The starting design is a helical minibinder of 63 residues, modelled against DcrB, an inner membrane lipoprotein from Yersinia. Its first two helices lie against the target's strands and the helices and loops that border them. All structures and binding outcomes here come from computation, and none has been measured.

Target sequence: MNKMTKLFAVGLLVSGLSACDVKNDNNVGQPLSLLDGNIALVLPAEFSDQSDKISNPASNKHVYATNNGEKAVVIILNDKNTEKLDVLAQRLIEQQKTRDANLQIVTNKSIEIDAKPLQQLDSIITSGGQKAYSSVVMGNVGNNSMTLQITLPAENQQQAQTEAESIISSLKLK

Starting design: MDPLEFMTFALFFADRAAAMGIPMPVDKAIIDLNKYLEEHPGDDEELSVEELFEKFLEFVKSQ

Each design is made from the running best, initially the starting design, and compared with it. Substitutions always refer to the binder.

## Positions 11 and 25

Binder Leu11, in helix 1, rests against target Thr151, and the binder's loop residue Pro25 meets target Gly69. Is a design with p.Leu11Phe and p.Pro25His predicted to bind more strongly?

No, it appears to bind far more weakly, with no reliable placement on the target. The larger ring may crowd the interface, or losing proline may loosen the loop, but the effects cannot be separated.

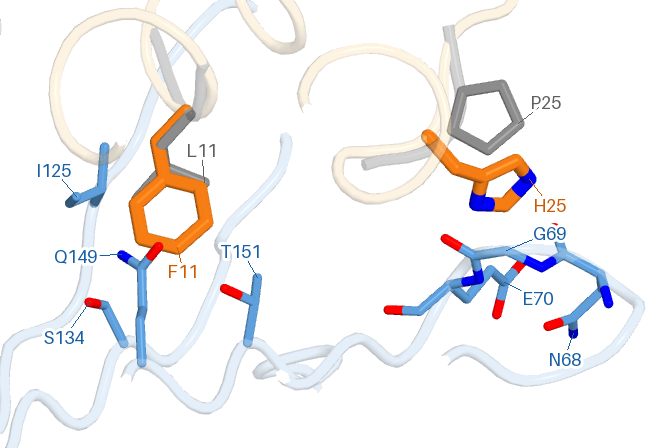
Overlaid on the earlier pose, p.Leu11Phe and p.Pro25His appear near target Gly69 and Thr151, with old side chains gray, new ones orange and target residues blue. Here and below, any dashes link polar atoms that lie close in one sampled model; the description keeps to bonds found in a majority of the models.

## Positions 6 and 25

Binder Phe6, in helix 1, lies against target Lys61, while binder Pro25 touches target Gly69. Does p.Phe6Gln with p.Pro25Ser raise predicted binding?

It doesn't; it lowers it sharply, leaving the binder's position uncertain. Losing aromatic surface, loop stiffness or both could be responsible.

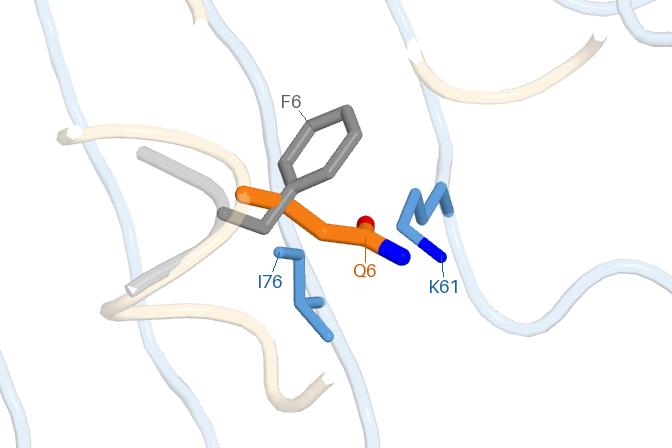
p.Phe6Gln is overlaid on the earlier pose beside target Lys61 and Ile76.

## Aspartate at 26

At the start of helix 2, binder Val26 touches target Thr151 and shares a backbone hydrogen bond with target Gly69. Could you say whether p.Val26Asp is favourable for binding?

It is predicted to be very unfavourable, and no convincing complex forms. Burying a carboxylate where valine sat is probably costly.

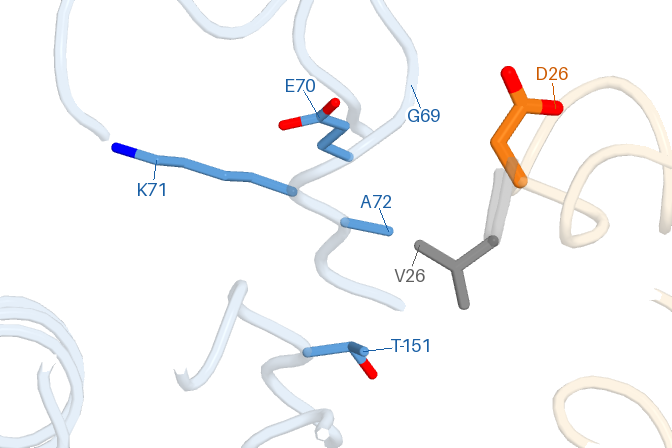
p.Val26Asp is overlaid on the earlier pose near target Gly69, Glu70 and Thr151.

## Histidine at 26

With p.Val26His replacing that same valine beside target Gly69 and Thr151, is the design a poorer binder than the running best?

Yes, a far poorer one in the prediction, with no dependable pose. Together with the aspartate result, this suggests that the site suits a compact, nonpolar side chain.

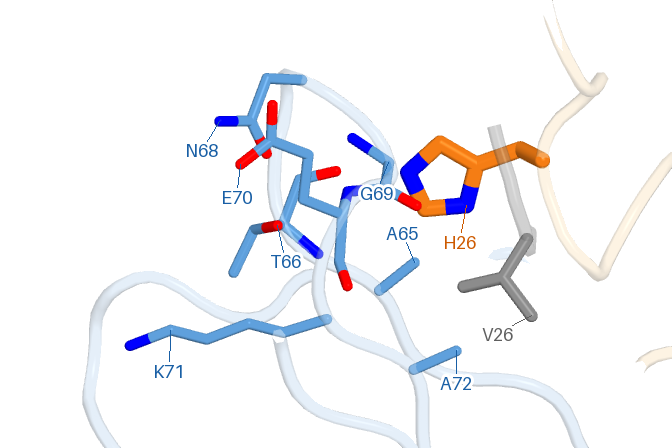
p.Val26His is overlaid on the earlier pose near target Ala65, Gly69 and Ala72.

## Positions 2 and 31

Binder Asp2, just before helix 1, forms a salt bridge with target Arg91, and binder Ile31, in helix 2, leans on target Lys53. Are p.Asp2Glu and p.Ile31Gln together predicted to strengthen binding?

No, binding appears much weaker, and the docking is unresolved. Glutamate keeps the charge but lengthens its reach, while glutamine gives up nonpolar surface; either might matter.

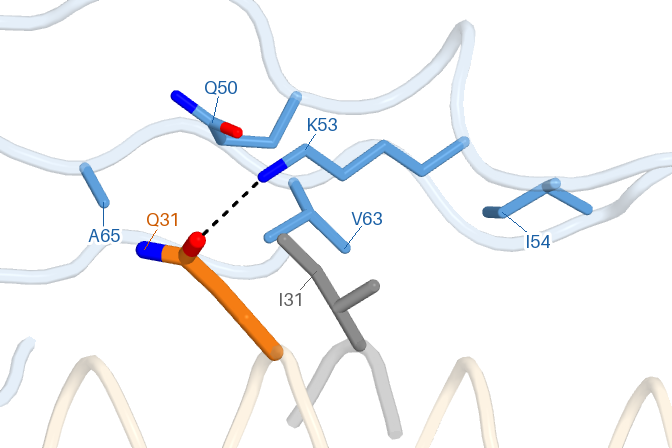
p.Ile31Gln is shown with target Gln50, Lys53 and Ile54.

## Tryptophan at 4

Early in helix 1, binder Leu4 nestles against target Leu88 and Leu92. Does p.Leu4Trp raise predicted binding?

It doesn't; it lowers it greatly, and the binder has no clear seat. Although the surroundings are hydrophobic, the indole is probably too bulky.

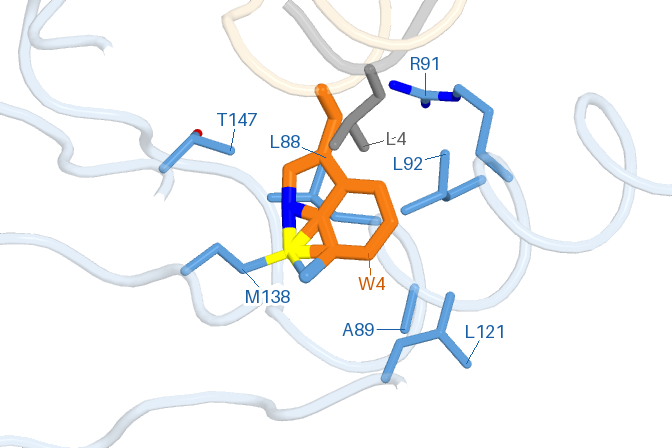
p.Leu4Trp is shown with target Leu88, Leu92 and Met138.

## Arginine at 12

Binder Phe12, in helix 1, contacts target Gln96, Arg99, Asp100 and Ile125. Would p.Phe12Arg be a favourable change?

No, it is computed to be strongly unfavourable, with no trustworthy pose. Trading aromatic packing for a positive charge near target Arg99 is a plausible cause.

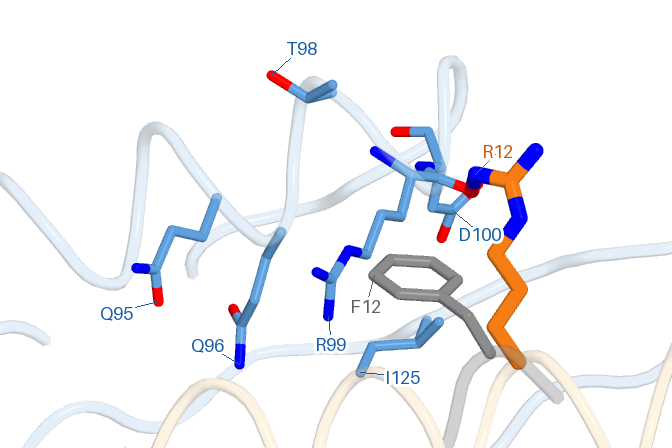
p.Phe12Arg is shown with target Gln96, Arg99, Asp100 and Ile125.

## Lysine at 38

Binder Glu38, in helix 2, makes a hydrogen bond to Ser55 in a target loop. Is the p.Glu38Lys design a poorer binder than the running best?

Yes, it is predicted to be much poorer, and its placement is uncertain. Lysine reverses the charge and cannot accept a hydrogen bond, which may release this end of the helix.

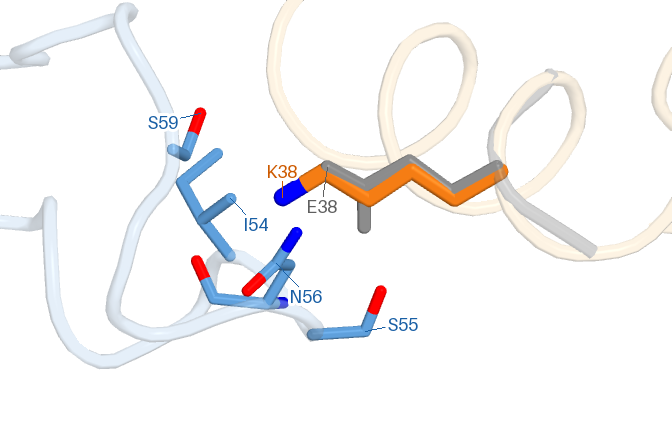
p.Glu38Lys is overlaid on the earlier pose near target Ser55 and Asn56.

## Serine at 6

The ring of binder Phe6 rests on target Lys61. Is the p.Phe6Ser design predicted to bind more strongly?

No, it appears to bind far more weakly, without a settled pose. A short, polar serine probably cannot cover the lysine's hydrocarbon stem as the ring does.

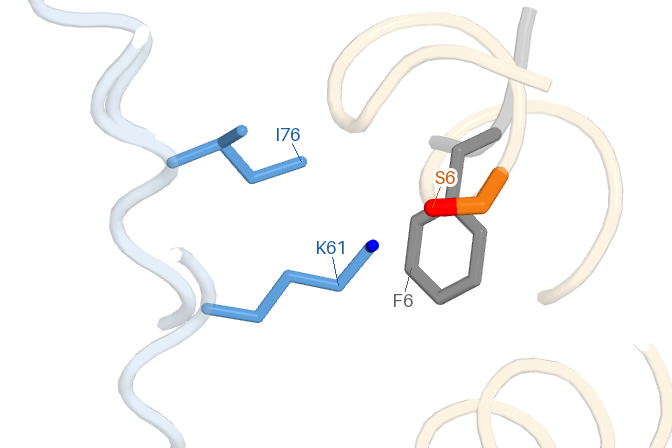
p.Phe6Ser is overlaid on the earlier pose beside target Lys61 and Ile76.

## Positions 6 and 30

Binder Ile30, in helix 2, sits on target Val63 and Val74, and binder Phe6 on target Lys61. Does pairing p.Phe6Ser with p.Ile30His raise predicted binding?

It doesn't; it lowers it steeply, and no reliable complex emerges. Histidine may suit the valines poorly, but serine alone already causes a large drop, so histidine's share is unknown.

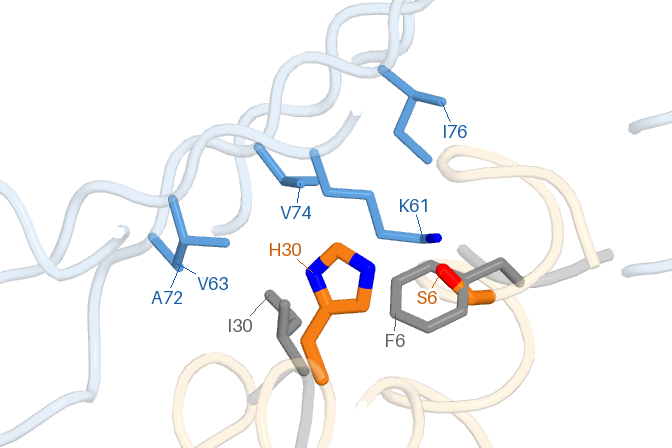
p.Ile30His and p.Phe6Ser are overlaid on the earlier pose near target Lys61, Val63 and Val74.

## Alanine at 6

Is p.Phe6Ala, which trims the side chain facing target Lys61 to a methyl group, favourable for binding?

No, it is modelled as highly unfavourable, again without a credible pose. Since alanine is nonpolar, the problem it shares with serine and glutamine is probably the missing ring.

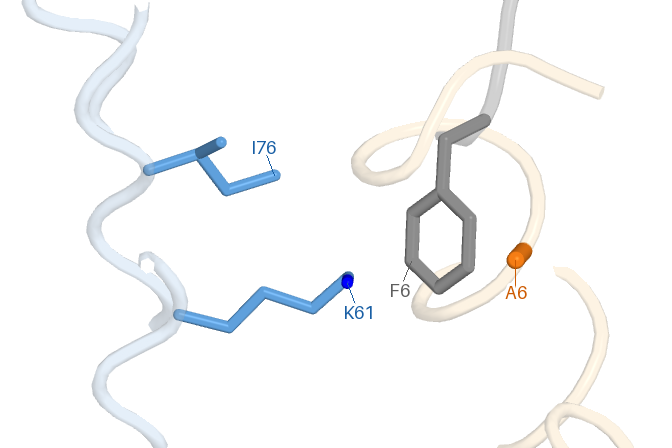
p.Phe6Ala is shown with target Lys61 and Ile76.

## Isoleucine at 27

Binder Asp27, in helix 2, touches target Ala65 and Gly69. Is the p.Asp27Ile design a poorer binder than the running best?

No, it is predicted to be a better binder and becomes the running best. Ile27 keeps both contacts and adds target Gln50 and Val63, probably because a branched hydrocarbon suits this largely nonpolar patch better than a charge. Elsewhere, binder Met7 loses target Leu148, and binder Phe12 loses target Gln96 and Asp100.

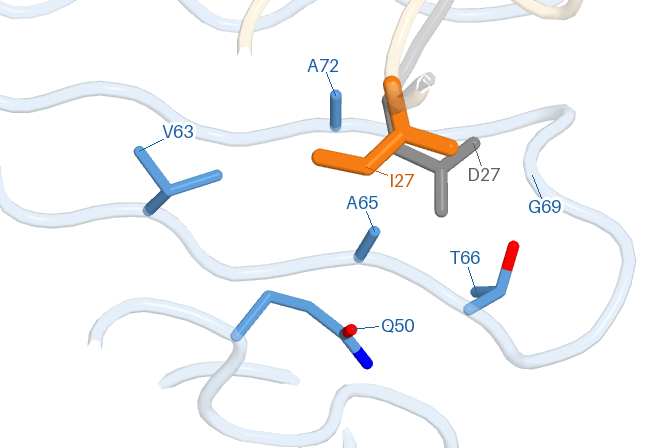
p.Asp27Ile is shown with target Gln50, Val63, Ala65 and Gly69.

## Lysine at 7

Binder Met7, in helix 1, lies across the target's strands at Val74, Ile76, Thr147 and Gln149. Is p.Met7Lys predicted to strengthen binding?

No, binding appears weaker. Lys7 still touches target Gln149 and hydrogen-bonds to target Ser134, Thr151 and the Ile150 backbone, but the binder shifts. Its Pro3 and Phe6 gain contacts, while its Val26, Ile30 and Asn34 lose some. The new polar bonds apparently do not repay the lost nonpolar packing.

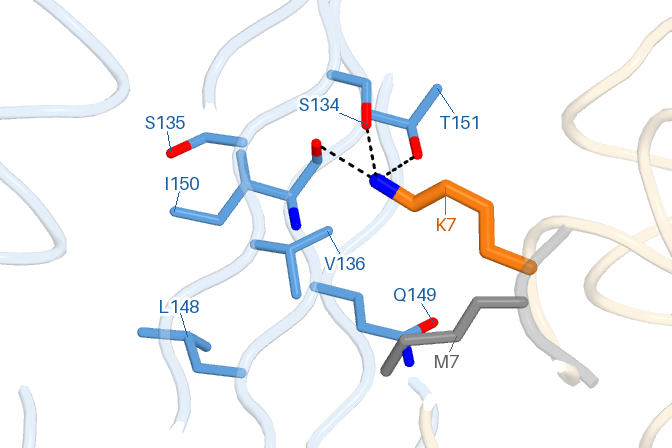
p.Met7Lys is shown with target Ser134, Gln149, Ile150 and Thr151.

## Leucine at 7

Does p.Met7Leu, replacing the same methionine over target Val74, Ile76, Thr147 and Gln149, raise predicted binding?

It does, and Leu7 joins Ile27 in the running best. Leucine keeps those contacts except Thr147, while binder Phe12 picks up target Asp100, Ile125 and Ser127. A less flexible hydrophobic side chain may settle more readily on the strands.

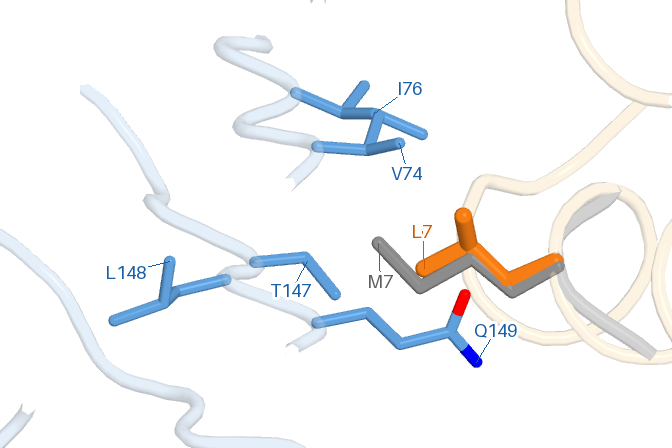
p.Met7Leu is shown with target Val74, Ile76 and Gln149.

## Aspartate at 27

In the running best, binder Ile27 covers target Val63, Ala65 and Gly69. Could you say whether the reversion p.Ile27Asp is favourable?

It is predicted to be unfavourable, so isoleucine stays. Asp27 retains target Ala65 and Gly69 but misses Val63, and binder Thr8 loses target Gln96. This supports a preference for nonpolar packing at position 27.

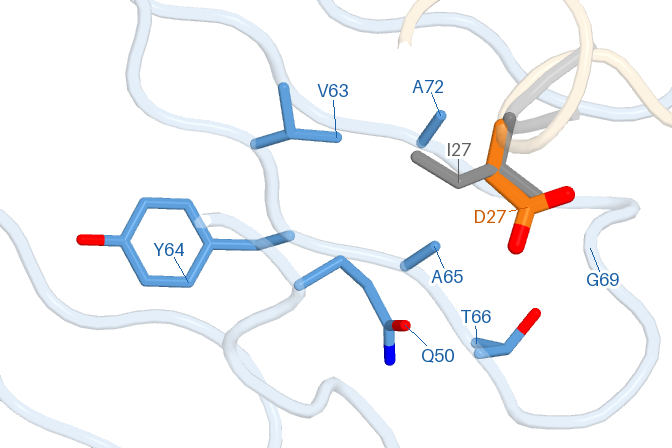
p.Ile27Asp is shown with target Val63, Ala65 and Gly69.

## Phenylalanine at 4

Binder Leu4 now meets target Leu88, Leu92 and Met138. Is the p.Leu4Phe design a poorer binder than the running best?

Yes, it is expected to be far poorer. Phe4 keeps only target Leu92, and binder Phe12 loses target Asp100, Ile125 and Ser127. As with tryptophan, the ring seems to fit badly, perhaps disturbing the seating of helix 1.

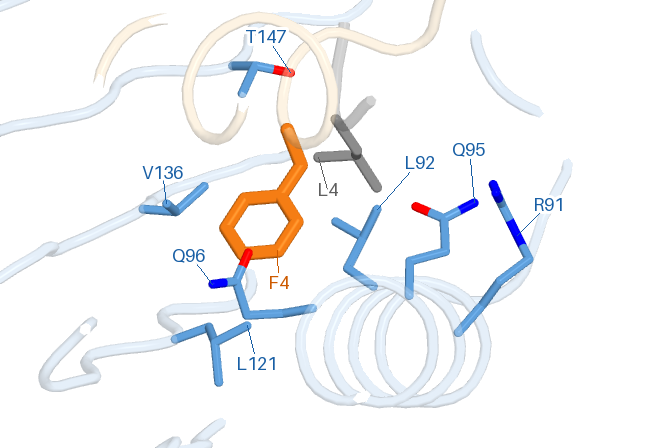
p.Leu4Phe is shown with target Arg91, Leu92 and Gln95.

## Positions 4 and 15

Binder Leu4 touches target Leu88, Leu92 and Met138. Further along helix 1, binder Asp15 hydrogen-bonds to target Ser127 and the Gly128 backbone. Is a design with p.Leu4Thr and p.Asp15Leu predicted to bind more strongly?

Yes, it appears to bind far more strongly, and both substitutions are kept. Thr4 touches target Leu92 and hydrogen-bonds to Gln95, while Leu15 spreads over target Ile125, Gln130, Lys131 and Ala132. Binder Ala18, Ile27 and Val49 gain target Gln130, Ala72 and Arg99 respectively, though binder Phe12 and Ile30 shed some contacts. The gain could come from threonine's compact fit, leucine's broader packing or both, since neither is tested alone.

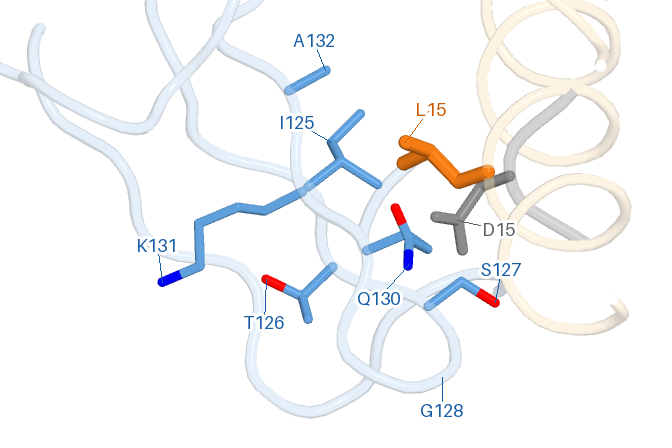
p.Asp15Leu is shown with target Ile125, Gln130, Lys131 and Ala132.

## What this target wants

The best design overall carries p.Leu4Thr, p.Met7Leu, p.Asp15Leu and p.Asp27Ile. It is predicted to bind far better than the start, through a confidently modelled interface.

Final design: MDPTEFLTFALFFALRAAAMGIPMPVIKAIIDLNKYLEEHPGDDEELSVEELFEKFLEFVKSQ

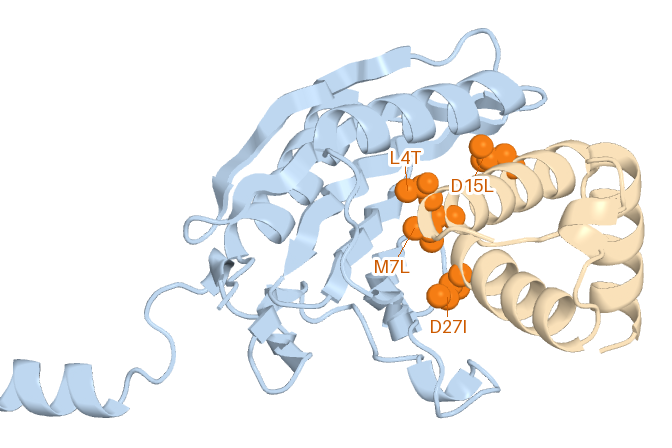
The whole final complex shows the target in pale blue and the binder in pale orange, with side chains that differ from the start as orange spheres.

The predictions favour nonpolar side chains over the target's strands: binder Leu7 on target Val74 and Ile76, binder Ile27 on target Val63 and Ala65, and a compact binder Val26 by target Thr151. They also favour keeping the rings of binder Phe6 and Phe12 against target Lys61 and Arg99, and binder Glu38 as a hydrogen-bond partner for target Ser55. A small threonine at binder position 4 and a hydrophobic leucine at 15 are favoured as a pair.

On the binder, the predictions argue against aromatic bulk at 4, small side chains at 6, positive charge at 7, 12 or 38, aspartate or histidine at 26, and aspartate at 27.